Mutating an antibody against an AbiEi family antitoxin

The target was a type IV toxin-antitoxin system antitoxin of the AbiEi family, from Adlercreutzia equolifaciens, possibly a single domain of it. Its site combined helices and loops, with both acidic and hydrophobic side chains.

Target sequence: DQIPATRMVSGSSFVRVSTVGATMLDVAADPDLSGGLDNAATVIAELAWENNRFMDDVLTAAPAHSAAAVRRLGWILEHVAEIDGLDDLARASTKKGASPSYLSPNAPRGGSLNVRWNIFMNKEVDPDI

Starting antibody Fv: VH: QVQLVQSGAEVKKPGASVKVSCKASGYTFTDSTLTWVRQAPGQGLEWMGWIRPLSGSTNYAQRLQGRVTMTTDTSTSTAYMELRSLRSDDTAVYYCARRVVPDDTDSRYYRGPWGQGTLVTVSS VL: DIQMTQSPSSLSASVGDRVTITCRASQSVWKNLNWYQQKPGKAPKLLISAASTLQSGVPSRFSGSGSGTDFTLTISSLQPDDFATYYCQQKFGDTQTFGQGTKLEIK

Co-folded model of the target and the binder:
Amino acid sequence: DQIPATRMVSGSSFVRVSTVGATMLDVAADPDLSGGLDNAATVIAELAWENNRFMDDVLTAAPAHSAAAVRRLGWILEHVAEIDGLDDLARASTKKGASPSYLSPNAPRGGSLNVRWNIFMNKEVDPDI
Amino acid sequence: QVQLVQSGAEVKKPGASVKVSCKASGYTFTDSTLTWVRQAPGQGLEWMGWIRPLSGSTNYAQRLQGRVTMTTDTSTSTAYMELRSLRSDDTAVYYCARRVVPDDTDSRYYRGPWGQGTLVTVSS
Amino acid sequence: DIQMTQSPSSLSASVGDRVTITCRASQSVWKNLNWYQQKPGKAPKLLISAASTLQSGVPSRFSGSGSGTDFTLTISSLQPDDFATYYCQQKFGDTQTFGQGTKLEIK
């Protein structure tokens, strides 16, 4: 899922590069490919801190991603990266469906419901940051 | 009710150190960053740095690098700010503040108190 | 570090006036911008978080707007209790710097 992508001009050709937002959503969609939820959270937070326009990218890419990916990303940005101003993303995440998602795709189902993100807190996140 | 209660006023000589405490209650201490801010008499607010209690990670204002250490004790829900090699222009009220976080049941409201402040006077 | 510049540094106004205070960031902070009110001898009081979210117990005459680099605090009809110093604060990335403050005085 490399939709959307930023085009860059290099000499006489364009180079396609995935946006930071698409990357964050991909990491949130499949935390195990990043080495698990803790490492996924670390990667997302570092990307957010290093890219001051990341939210425009996230909002552009979010329609093409699952409810779970958007909700996990939103919670991680808010609680791990400590990014404020995520109300638009939270609203977008709830429009994707009524059934709650799970913070961890692989942990046992359960945990308290975070109503703002419509996500069960079924695993503690302990990032290395 | 979220509270941050700071240690009392201190008077120090130049070259000494001060360690100000900030005891938190009413929330899960490791869930939010704590920030230290100071204000010299008649001056504006100066960000000093923050600490994430869960990981112990810190970041300090560039002006204070090498002189400041921020720590936490999660067993007592207490944050500490130590400022070394004090100078007269370190005279200020020192505040701790919790990161403002959205209420997880009503996203229109954020909660993040400030401590009452600790006056540190540095005079020869 | 992200520099925050408030304007004006001081302002004289009368009860009932509409007051606007601006804050400019040296680089985008998106919506990670707070507004505080401070009265002499007191800790700052949070008025607005996330650029525009009014805090509980803050009168509706206060509002905030903006994103990216340019932010505005507006008081729609100034009251006697509003004479204070106002600060913006960015909370994006690794730092949490403040504007230099705007002192709002009775004309």
């Amino acid at each position: 899922d490399q939709i959307p992508a930023t085009r860059m001009v290099s000499g006489s050709s364009f180079v396609r590069v995935s946006t930071v937002g698409a990357t964050m959503l991909d990491v949130a969609a499949d935390p195990d490919l990043s080495g698990g939820l803790d490492n996924a959270a670390t990667v997302i937070a570092e990307l957010a801190w290093e890219n001051n326009r990341f939210m425009d990218d996230v909002l552009t890419a979010a329609p093409a991603h699952s409810a779970a990916a958007v909700r996990r990303l939103g919670w991680i940005l808010e609680h791990v990266a400590e990014i404020d101003g995520l109300d638009d993303l939270a609203r977008a995440s709830t429009k994707k469906g009524a059934s709650p998602s799970y913070l961890s795709p692989n942990a046992p189902r359960g945990g308290s419901l975070n109503v703002r993100w419509n996500i069960f807190m079924n695993k503690e996140v302990d990032p290395d940051i | 009710q979220v509270q941050l209660v700071q240690s009392g006023a201190e008077v120090k000589k130049p070259g000494a150190s001060v360690k100000v405490s900030c005891k938190a209650s009413g929330y899960t201490f490791t869930d939010s960053t704590l920030t230290w801010v100071r204000q010299a008499p008649g001056q504006g607010l100066e960000w000093m740095g923050w600490i994430r209690p869960l990981s112990g990670s810190t970041n300090y204002a560039q002006r204070l690098q090498g002189r400041v250490t921020m720590t936490t004790d999660t067993s007592t829900s207490t944050a500490y700010m130590e400022l070394r090699s004090l100078r007269s222009d370190d005279t200020a009220v020192y505040y701790c503040a919790r990161r403002v976080v959205p209420d997880d049941t009503d996203s229109r409201y954020y909660r993040g108190p400030w401590g009452q402040g600790t006056l540190v006077t540095v005079s020869s | 570090d992200i520099q925050m510049t408030q304007s004006p540094s001081s302002l004289s106004a009368s009860v009932g006036d509409r007051v606007t205070i601006t804050c400019r960031a040296s680089q985008s902070v998106w919506k990670n911008l707070n507004w505080y009110q401070q009265k002499p001898g007191k800790a700052p009081k949070l008025l607005i978080s996330a650029a525009s979210t009014l805090q509980s117990g803050v009168p509706s005459r206060f509002s905030g707007s903006g994103s990216g680099t340019d932010f505005t605090l507006t008081i729609s009809s100034l009251q006697p209790d509003d004479f204070a110093t106002y600060y913006c604060q960015q909370k994006f990335g690794d730092t949490q710097t403040f504007g230099q403050g705007t002192k709002l005085e009775i004309k």

Heavy and light chain residues carry the prefixes H: and L:, target residues have none, and numbering is sequential along each chain. Every structure here, and every gain, loss or tie, was computed rather than measured. Each trial was compared with the parent, the best design up to that point.

Trial 1, H:S107E in CDR-H3, left predicted affinity about the same. The serine had only grazed D87, and the glutamate made no lasting contact. Elsewhere, L:K91 gained a salt bridge to D84 and L:W30 lost its packing on I83. The mutation was not kept.

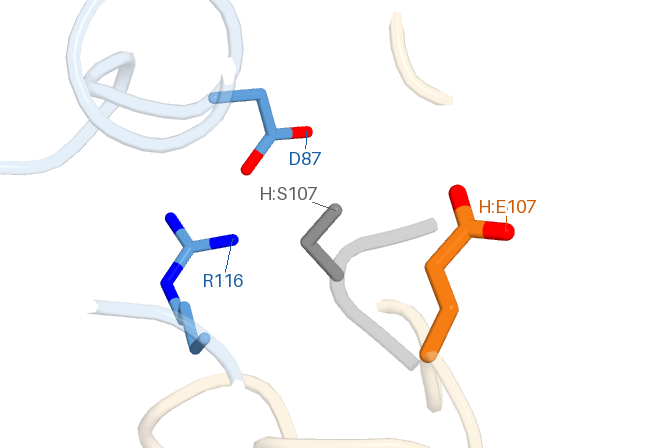
H:S107E near D87 and R116, with the old side chain gray, the new one orange and target residues blue. Throughout, dashed lines are the polar contacts of just the one model drawn; the text counts only contacts that most of the models share.

In trial 2, L:W30V in CDR-L1 was predicted to weaken binding greatly. The tryptophan had lain against M55, I83, G85 and L86, whereas the valine variant could not be placed reliably. Valine was probably too small to cover this largely nonpolar patch.

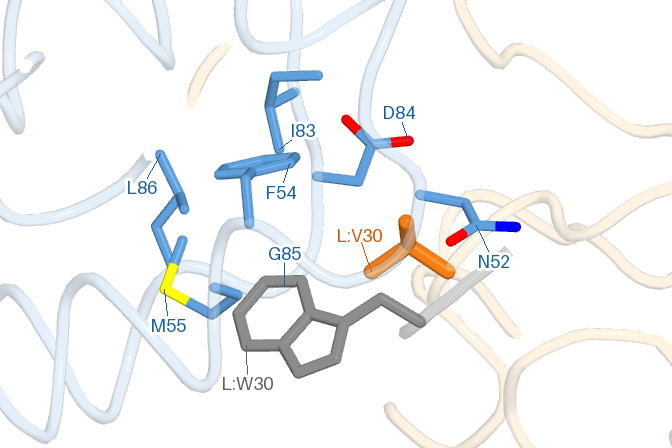
L:W30V with N52, F54, M55 and I83 through L86.

Trial 3, L:N32K in the same loop, scored far below the parent. The asparagine had hydrogen bonded to the backbone of D84, and with lysine the binding mode became uncertain. A positive charge near an aspartate apparently could not replace a short, well-placed amide.

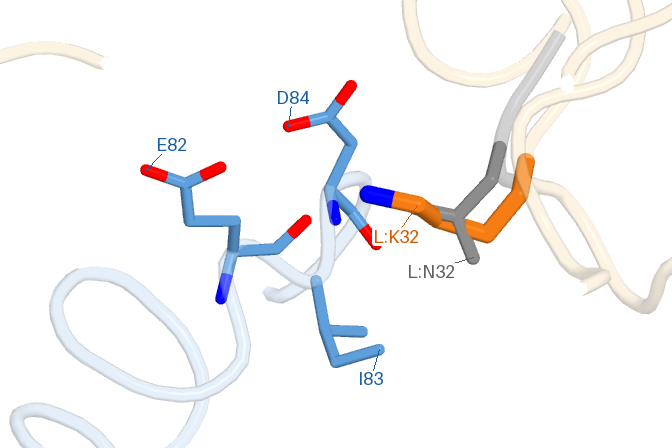
L:N32K, overlaid on the parent's pose, with E82, I83 and D84.

H:D103G, in trial 4, scored level with the parent and was set aside. This CDR-H3 aspartate had just brushed R116, and glycine made no persistent contact. L:W30 lost its contact with I83, but the aspartate itself seemed dispensable.

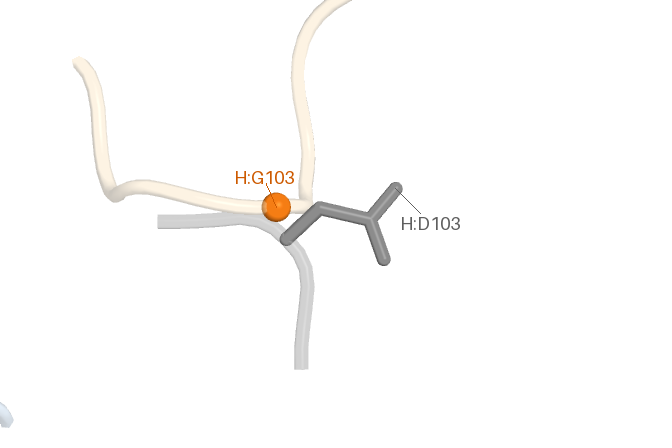
H:D103G, with no target residue close enough to be drawn.

With L:N32T in trial 5, predicted affinity was much lower. No dependable complex emerged. Threonine is small and polar, but it is shorter than asparagine and branched, so it may have been unable to reach the D84 backbone.

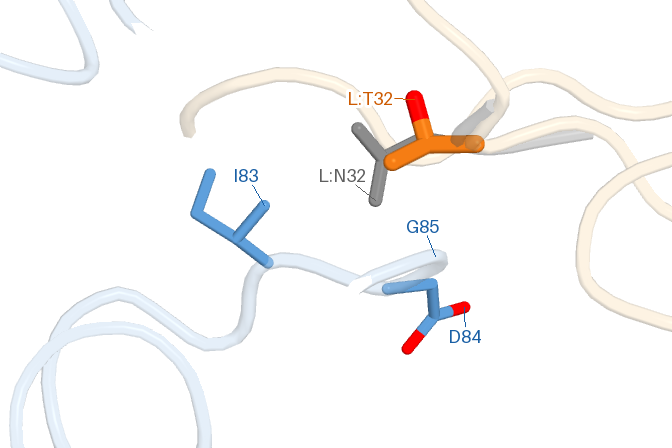
L:N32T with I83, D84 and G85.

Trial 6 combined L:N32H/L:K91E and was predicted to weaken binding severely, leaving no trustworthy pose. It removed the amide that bonded to D84 and reversed the charge of a CDR-L3 lysine lying near E82 and D84. Either change could have been responsible.

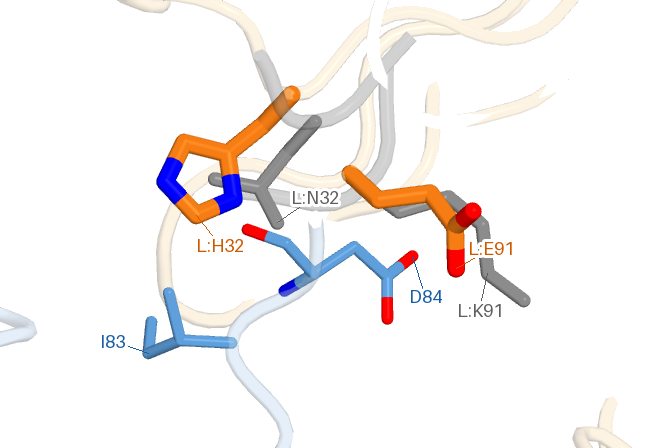
L:N32H/L:K91E, overlaid on the parent's pose, with I83 and D84.

Trial 7, H:G112Y in CDR-H3, was predicted to strengthen binding. Glycine had made no stable contact, while tyrosine reached D84 with a hydrogen bond. H:Y110 also gained a hydrogen bond to E78, H:T33 packed against E82, and H:R52 traded packing on W49 for I129. Giving the D84 carboxylate another partner plausibly helped, and this variant became the parent.

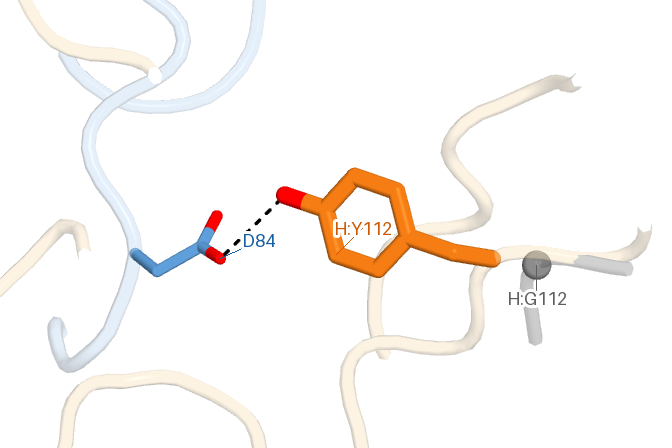
H:G112Y with D84.

In trial 8, H:D104G/L:G93Q made little difference to predicted affinity. The CDR-H3 position stayed marginal, with aspartate skimming R116 and glycine skimming V115 and R116. In CDR-L3, glutamine turned a faint contact with W49 into packing and a hydrogen bond to its backbone. New contacts did not guarantee a net gain, and neither mutation was retained.

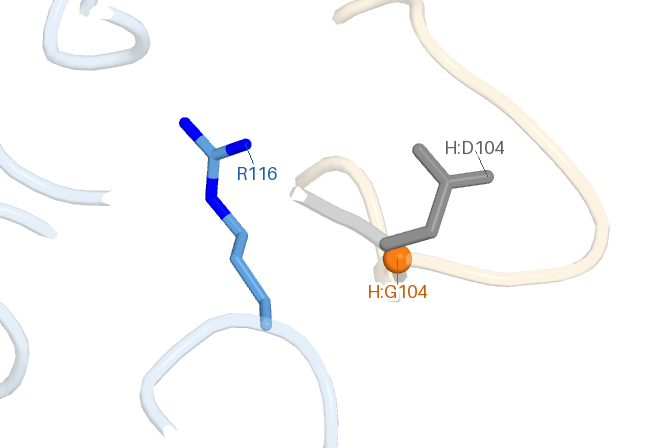
H:D104G with R116.

Trial 9, H:R99K in CDR-H3, scored far below the parent. Lysine preserved the salt bridge to D84 and the hydrogen bond to the E78 backbone, but lost arginine's bond to the I83 backbone and its packing on E82. L:K91 also lost its bonds to E82 and D84, and H:Y110 its bond to L86. Charge alone was evidently insufficient, probably because arginine's broad guanidinium group can engage several acceptors at once.

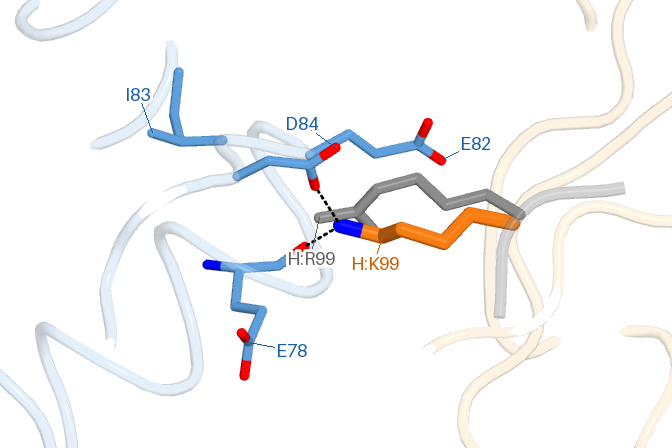
H:R99K with E78, E82, I83 and D84.

Predicted affinity was far lower for H:R52G/H:R99Y in trial 10. H:R52, in CDR-H2, had bonded to the backbones of V80 and I129 and packed against I129, while H:R99 had held the stretch from E78 to D84. Without them the model found no convincing placement. Removing two positive charges from an acidic site was a likely cause, though their shares could not be separated.

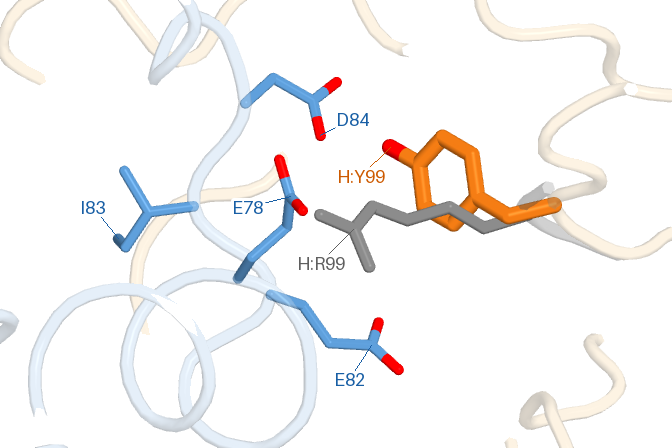
H:R99Y, overlaid on the parent's pose, with E78, E82, I83 and D84.

Trial 11, H:D31Y/H:T33S in CDR-H1, scored above the parent. The aspartate had lightly touched H79, and tyrosine extended that loose contact to W75, E82, E124 and V125. Serine kept threonine's hydrogen bonds to E82 but gave up its packing, and H:S57 gained a bond to the I129 backbone. Removing a negative charge near acidic residues may have helped, but neither mutation was tested alone. Both were carried forward.

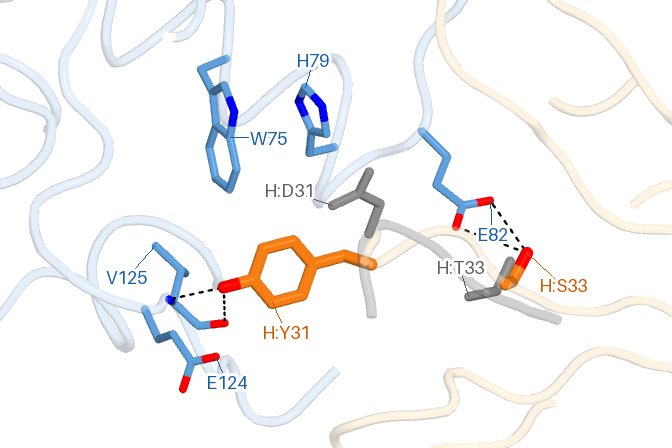
H:D31Y/H:T33S with W75, H79, E82, E124 and V125.

L:K91R, in trial 12, left predicted binding essentially unchanged. Lysine had bonded to the E82 backbone and both packed and formed a salt bridge with D84. Arginine paired with the E82 side chain instead, while H:S57 and H:Y110 lost hydrogen bonds. Either positive residue seemed acceptable, and lysine stayed.

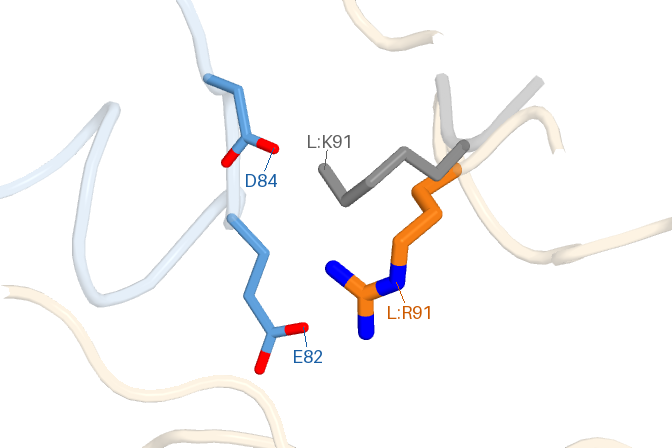
L:K91R with E82 and D84.

Trial 13 made L:K91E alone, and predicted affinity was drastically lower. The lysine's grip on E82 and D84 gave way to an unresolved binding mode, consistent with repulsion among carboxylates. This mutation might therefore have sufficed to explain trial 6, although the parent differed.

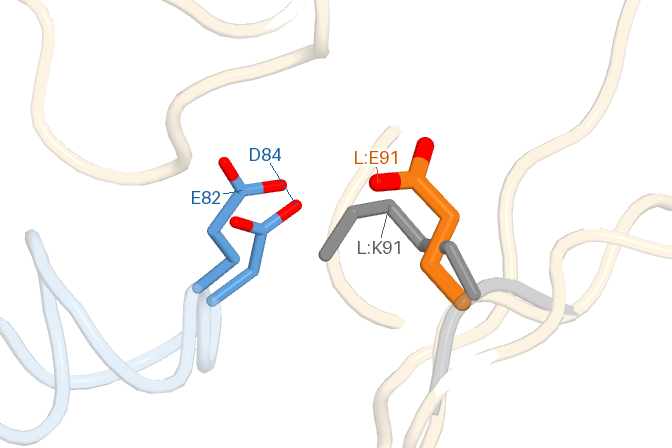
L:K91E, overlaid on the parent's pose, with E82 and D84.

In trial 14, L:A50G/L:G93L was predicted to weaken binding. In CDR-L2, glycine lost alanine's slight contact with D84 and G85, while leucine in CDR-L3 packed against W49. H:Y110 lost its bond to the L86 backbone and L:N32 its packing on I83. These losses may have outweighed the new packing, but neither mutation could be singled out.

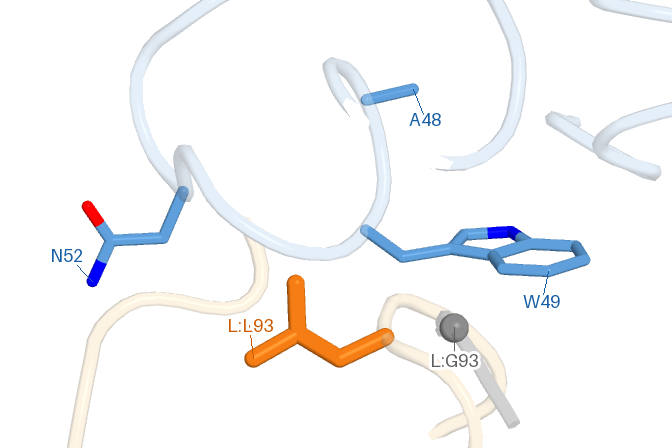
L:A50G/L:G93L with A48, W49 and N52.

Trial 15, L:D94F in CDR-L3, was predicted to strengthen binding greatly. Aspartate had hardly reached W49, whereas phenylalanine packed against W49 and E50. H:W50 also settled against W49, H:S55 against I129, and the L:S28 backbone bonded to N52, although H:S57 lost its bond to I129. An aromatic ring likely suited the target tryptophan better and removed a negative charge near E50. This became the parent.

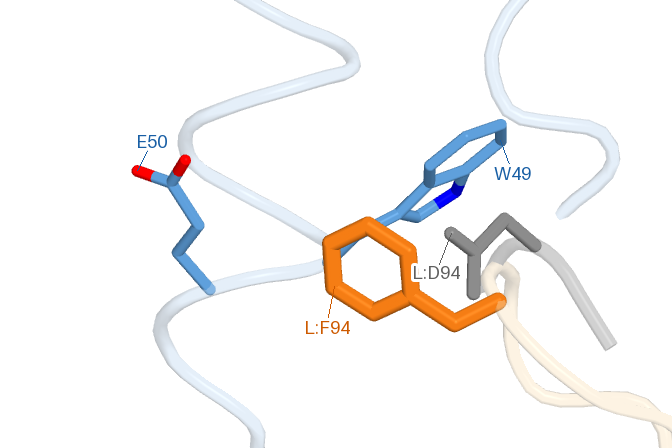
L:D94F with W49 and E50.

Trial 16, L:F92Y in the same loop, scored about even with the parent and was not adopted. Tyrosine preserved the packing on W49, N52, F54 and I83 and added hydrogen bonds to the A48 and N51 backbones. The shared ring appeared to matter more than the hydroxyl.

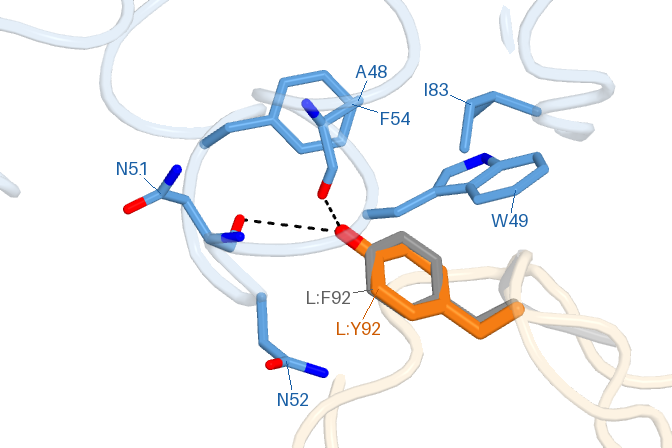
L:F92Y with A48, W49, N51, N52, F54 and I83.

The best design came from trial 15 and carried H:D31Y/H:T33S/H:G112Y/L:D94F. Its interface was modelled with confidence, and its predicted affinity was far higher than at the start.

Final sequence: VH: QVQLVQSGAEVKKPGASVKVSCKASGYTFTYSSLTWVRQAPGQGLEWMGWIRPLSGSTNYAQRLQGRVTMTTDTSTSTAYMELRSLRSDDTAVYYCARRVVPDDTDSRYYRYPWGQGTLVTVSS VL: DIQMTQSPSSLSASVGDRVTITCRASQSVWKNLNWYQQKPGKAPKLLISAASTLQSGVPSRFSGSGSGTDFTLTISSLQPDDFATYYCQQKFGFTQTFGQGTKLEIK

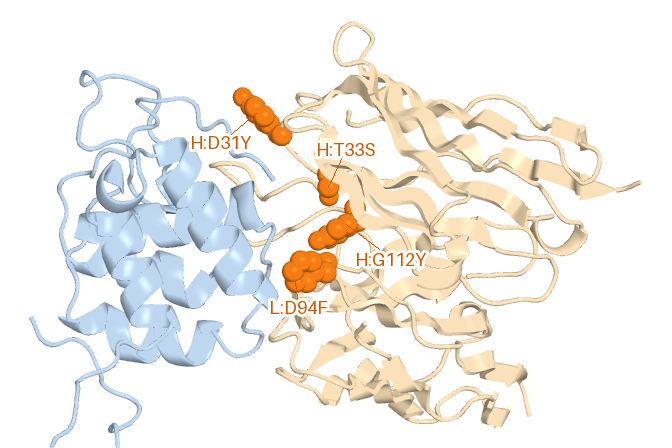
The final complex, with the target pale blue, the binder pale orange and the mutated side chains as orange spheres.

Around E78, E82 and D84, the predictions favored positive charges and hydrogen bond donors: arginine at H:99, lysine or arginine at L:91, asparagine at L:32 and tyrosine at H:112. H:R52, H:Y110 and the hydroxyl at H:33 also served this region in the model, and H:Y31 was favored together with H:S33. On the nonpolar surfaces, they favored aromatic rings: tryptophan at L:30 against M55, I83 and L86, phenylalanine or tyrosine at L:92, and phenylalanine at L:94 against W49. They argued against shrinking L:W30, replacing L:N32 or H:R99, and placing an acid at L:91, while the peripheral changes at H:103 and H:107 offered little.